# Fitting a helical minibinder to a DUF3809 protein

This site on a DUF3809 domain-containing protein from Deinococcus posed a mixed chemical problem. One helix presented methionine, phenylalanine and alanines among lysine and arginines, with a proline and valine in one neighboring loop and a tryptophan between glycines in another. A binder had to cover the nonpolar surface while accommodating the charges and loop backbone. All structures and binding effects here were computed rather than measured, and could be mistaken.

Target sequence: MILEAQQSFSLTHPHGQAAALAFVRDPSLALSRVRFLRGLAGNAEGVRGELIVPVPVLGEVDLPFFSLLQVTPDGATLTPQLISGERAWVEVSGTASADSTGLISFHFHFVAHLATPEAEGWGGAAFEKMVRAAAGRTLERVARELPQGIGAAVAAETAQ

Starting 84-residue minibinder: DDEFFDEIADFGAELFDFAEDDEEFEIAAEALRELVEIGFEYQARRDGLGPDGLSERELRRRFRRLKKKFRRELARIRRRRRRQ

## The tryptophan loop and the methionine patch

The starting design was the first reference, meaning the best design so far. In F5E+F40G, the binder gave up F5 on helix 1, which lay against target G123, and F40 on helix 2, which covered target G121 and W122. The predicted effect was stronger binding, and this mutant became the reference. E5 rested on target A126, while G40 only grazed W122. Less aromatic bulk may have suited the loop, but this pair alone could not apportion the credit.

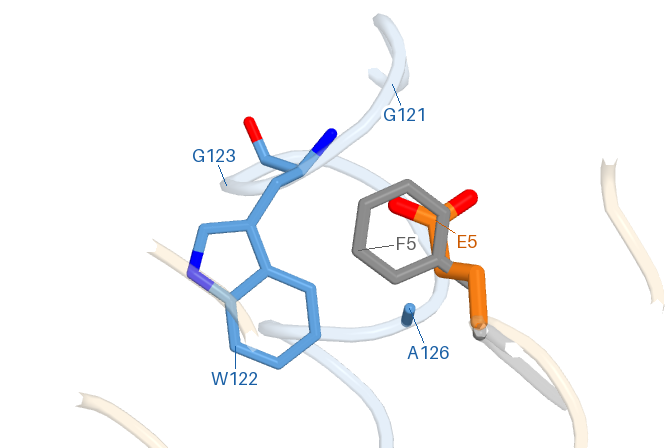
F5E beside target G121, W122, G123 and A126, with the old side chain gray, the new one orange and target residues blue. In every panel, a dashed line is a polar contact in that particular model; the text goes by what most predictions agree on, which may be fewer bonds.

G12A+P51A replaced a helix 1 glycine that skimmed target M130 and a loop proline with no lasting target contact. Against the reference, its computed binding was far worse. A12 pressed on M130, while A51 stayed unengaged. Binder A9 gained contact with target K129, but that lysine lost its salt bridge to binder D10 and its packing with A13. The added methyl may have displaced helix 1, though the proline change could also have contributed.

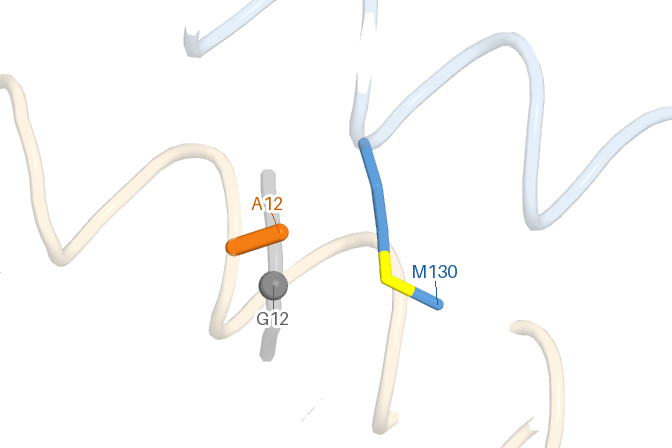
G12A with target M130.

E5F restored phenylalanine where glutamate had touched target A126, leaving G40 in place. Predicted binding dropped. F5 did reach target W122, but that aromatic contact brought no net benefit. This isolated a preference for glutamate, perhaps because a flexible polar group suited the loop's edge.

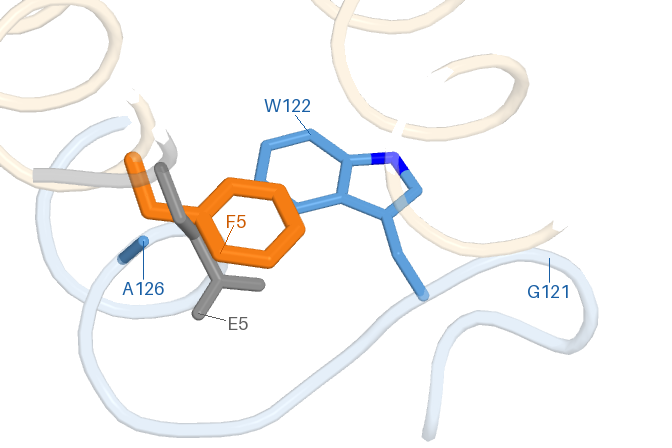
E5F with target G121, W122 and A126.

L35K+V36N altered two helix 2 residues, L35 lying on target M130 and V36 on target V57 and F127. The mutant was expected to fall far short of the reference in binding. No reliable bound arrangement emerged, so new contacts could not be assigned. Burying a charge and an amide against nonpolar groups was probably costly, since both would shed water without finding polar partners, but neither change was tested alone.

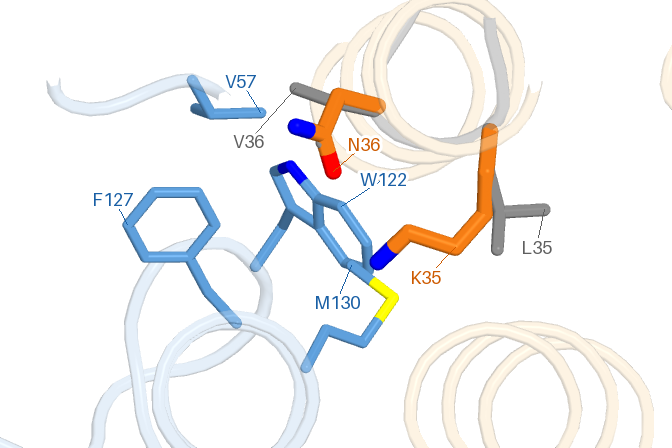
L35K+V36N laid onto the earlier design's pose, with target V57, W122, F127 and M130.

## Around the target's basic helix

F25Y added a hydroxyl to a binder ring nestled among target P56, R137, T138 and R141. The change left predicted binding about as it was, and F25 stayed. Y25 kept those neighbors and hydrogen-bonded to T138, while binder Q43 gained a hydrogen bond to the target G123 backbone. Such bonds replace bonds to water, which may explain the even trade.

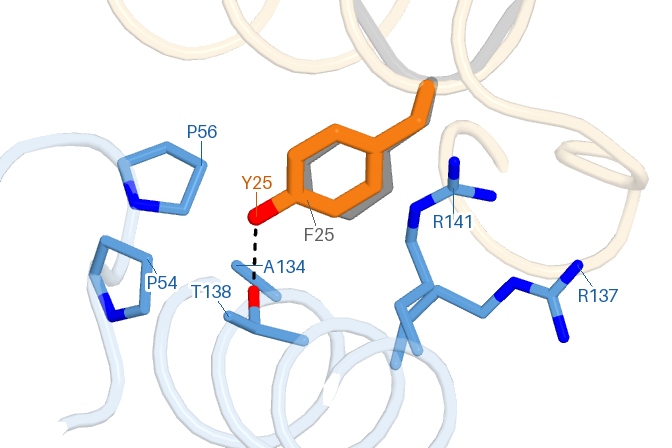
F25Y among target P54, P56, A134, R137, T138 and R141.

F25Y+G40F combined the same change in that pocket with phenylalanine in place of the glycine that brushed target W122. Modelled binding was judged roughly equivalent to the reference, and neither change was kept. Y25 again bonded to target T138, and F40 lay on W122. In this background, a ring at position 40 appeared tolerable.

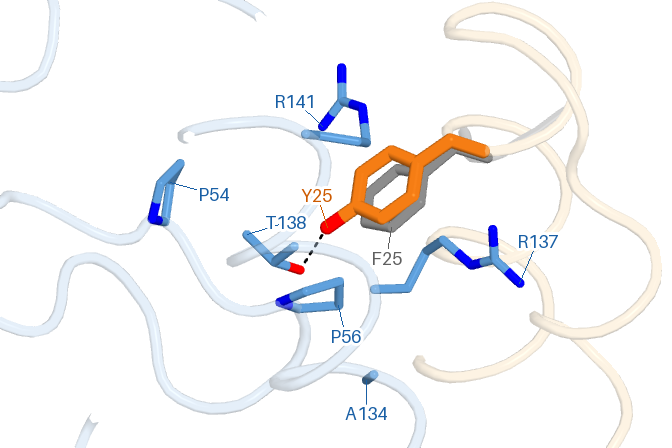
F25Y in the double mutant, with target P54, P56, A134, R137, T138 and R141.

G12A was then tried alone, at the glycine just within reach of target M130. Computed binding dropped steeply. A12 sat against M130, but binder A13 lost target K129 and binder V36 lost target F127. One methyl was thus enough without P51A. Although alanine generally favors helices, glycine probably allowed a close approach that mattered more here.

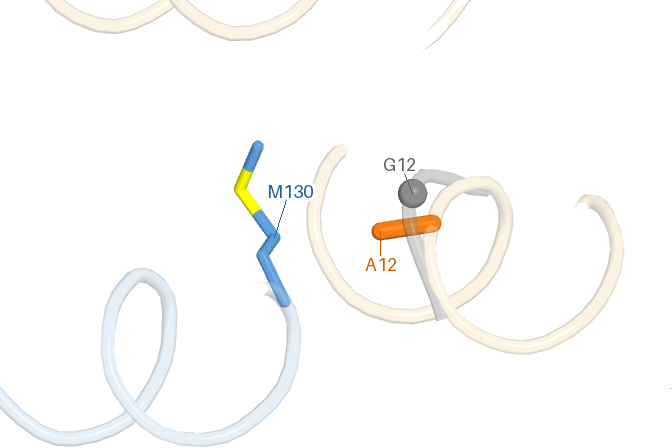
The single change G12A beside target M130.

E26W replaced a helix 2 glutamate in marginal contact with target R141. The mutant was expected to bind less well than the reference. W26 found no consistent partner on the target. The change likely traded a loose attraction to the arginine for an unused hydrophobic ring.

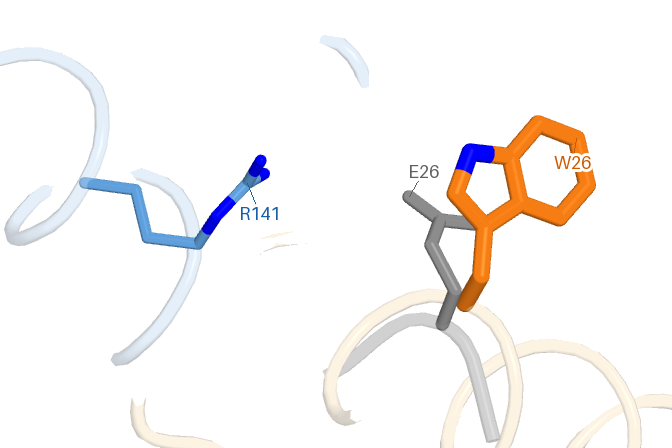
E26W near target R141.

I27L swapped isomers at a helix 2 position that had no regular contact with the target. Predicted binding was essentially unchanged, and I27 remained. Leucine also stayed out of the interface, as one might expect of so conservative a change.

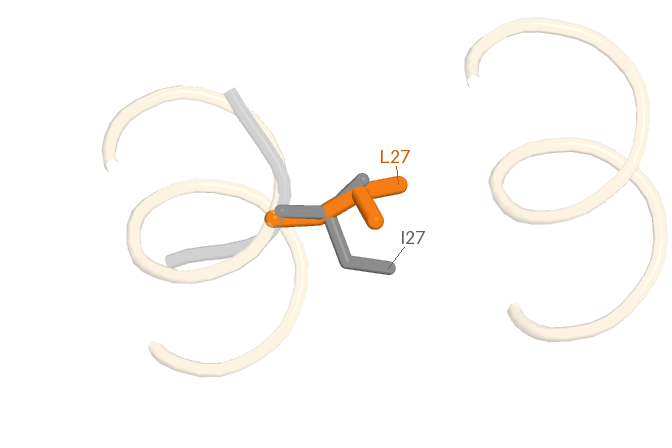
I27L, with no target residue close enough to be drawn.

A9I enlarged a helix 1 alanine that rested on target A126. Its modelled binding was judged much worse than that of the reference. I9 touched both A126 and K129 on the target, so the contacts alone did not explain the loss. As at position 12, extra bulk may have hindered close packing of the helices.

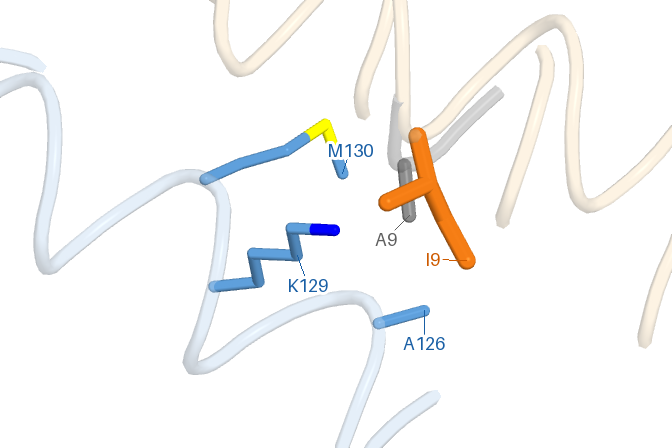
A9I with target A126, K129 and M130.

D22W removed a helix 2 aspartate that formed a salt bridge with target R141. Predicted binding stayed about level, so D22 was retained. W22 spread over target F36, P54, R141 and V142 and hydrogen-bonded to target E145. The backbones of binder A19 and E20 also gained hydrogen bonds to R141. These interactions seemingly compensated for the salt bridge without improving on it.

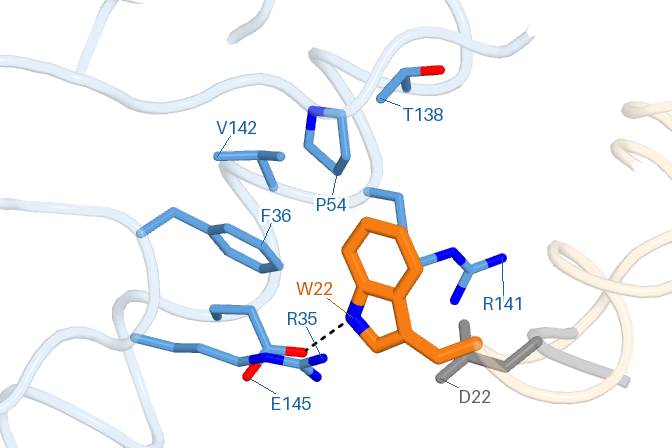
D22W with target R35, F36, P54, T138, R141, V142 and E145.

## The loop-facing surface and its surroundings

V36M lengthened the binder valine seated on target V57 and F127. This mutant was predicted to fall short of the reference in binding. M36 kept both partners and added target W122 and M130, while binder Q43 bonded to the target G123 backbone. The broader contact did not account for the result. Compact valine may simply have fitted with less loss of side-chain freedom.

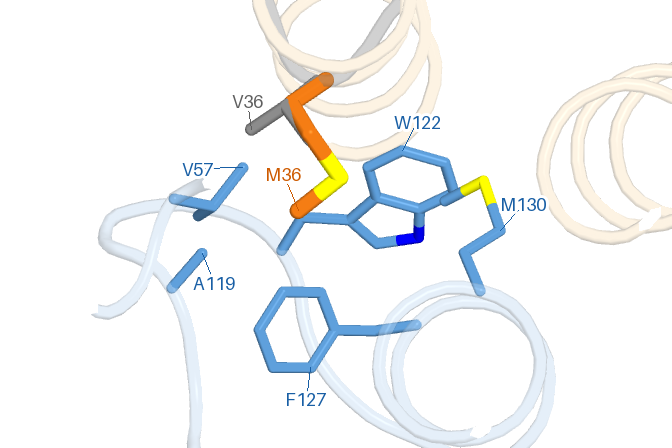
V36M with target V57, A119, W122, F127 and M130.

F18N put a small polar residue in place of a helix 1 phenylalanine that had no regular contact with the target. The change strengthened predicted binding, and the new reference carried F5E+F18N+F40G. N18 did not engage the target either. Elsewhere, binder L32 gained target P56 and binder V36 gained target A119 and E120, while binder E5 and A13 lost target A126 and K129, respectively. The benefit was presumably indirect, perhaps a shift in how the helices sat.

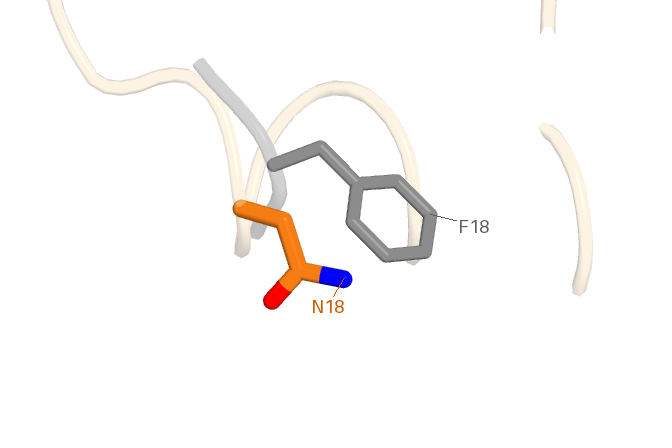
F18N, with no target residue near enough to show.

G40F was tried on this reference, where the glycine lightly touched target E120, G121 and W122. Computed binding fell sharply. F40 lay on W122, but the contacts that binder L32 and V36 had just gained disappeared, and E5 and A13 returned to their earlier partners. Since the ring had been tolerated alongside F25Y before F18N, its cost seemed to depend on context, with the newer arrangement needing room at the loop.

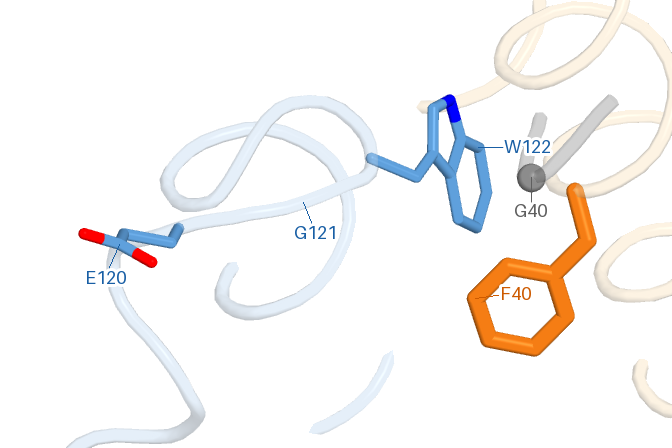
G40F with target E120, G121 and W122.

Q43I replaced a helix 2 glutamine that leaned on target W122 and hydrogen-bonded to the target G123 backbone. The mutant was expected to bind more weakly than the reference. I43 still touched W122, but its side chain could not make that bond. Binder E5 lost its packing and hydrogen bond with W122, and binder A19 its backbone bond to target R137, while E5 and A13 regained target A126 and K129. The amide probably helped hold the binder in register.

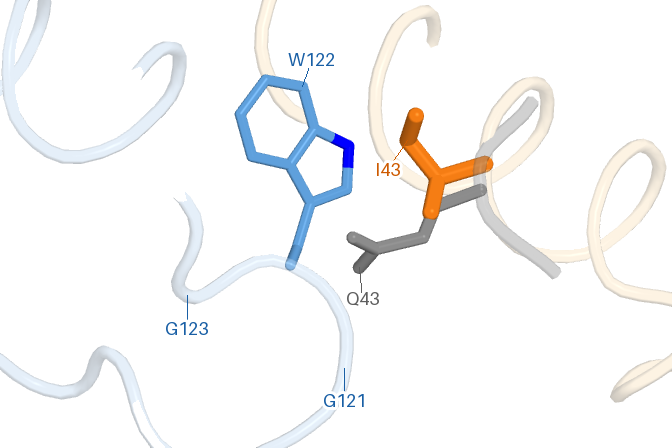
Q43I with target G121, W122 and G123.

## Charged positions along the rim

D10Y changed the helix 1 aspartate that formed a salt bridge with target K129. The predicted effect was much weaker binding. Y10 made no stable target contact, binder E5 no longer packed against target W122, and binder V36 lost target A119 and E120. The charge pair likely anchored helix 1, and unlike W22 earlier, this aromatic replacement supplied nothing in return.

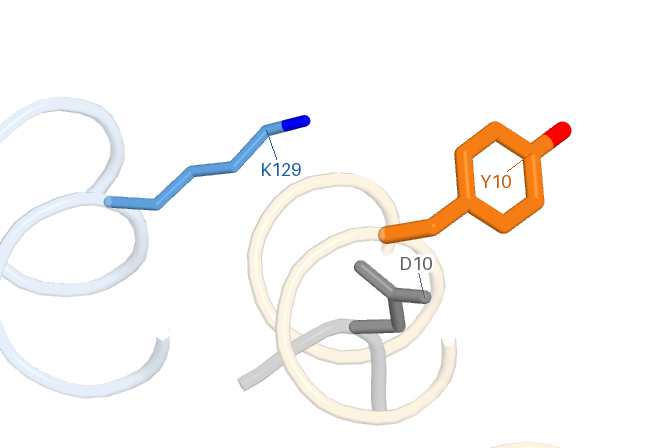
D10Y with target K129.

R33Q removed the charge from a helix 2 arginine that only brushed target V57. Its computed binding was judged comparable to the reference, and R33 stayed. Q33 made the same glancing contact, suggesting that little depended on this charge.

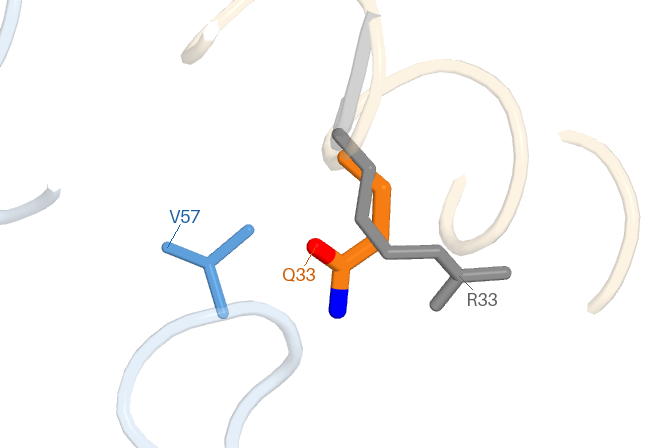
R33Q with target V57.

## What this target wants from a binder

The best design carried F5E+F18N+F40G. It was predicted to bind far better than the start, with a confidently modelled interface.

Final sequence: DDEFEDEIADFGAELFDNAEDDEEFEIAAEALRELVEIGGEYQARRDGLGPDGLSERELRRRFRRLKKKFRRELARIRRRRRRQ

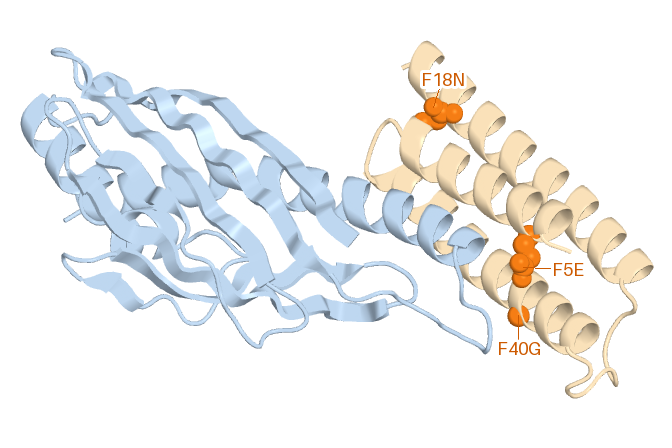
The final complex, with the target pale blue, the binder pale orange and side chains that differ from the start as orange spheres.

The predictions favored a nonpolar center. Binder F16 and F25 covered target P56 and the helix around R137, while binder A29, L32, L35 and V36 together covered target P56, V57, F127 and M130. Tyrosine served about equally at position 25, but valine was preferred to methionine at 36. Small residues were favored at A9 and G12, and at G40 once N18 was present.

Around that center, the predictions favored polar partners: binder D10 for target K129, E5 for target W122, and Q43 for the target G123 backbone. Near target R141, position 22 accepted aspartate or tryptophan, whereas position 26 did better with glutamate. Asparagine was preferred to phenylalanine at 18 despite making no direct contact. The changes to avoid were added bulk at the close approaches, polar residues at 35 and 36 together, and hydrophobic replacements at 5, 10, 26 and 43. Touching more of the target did not by itself improve predicted binding.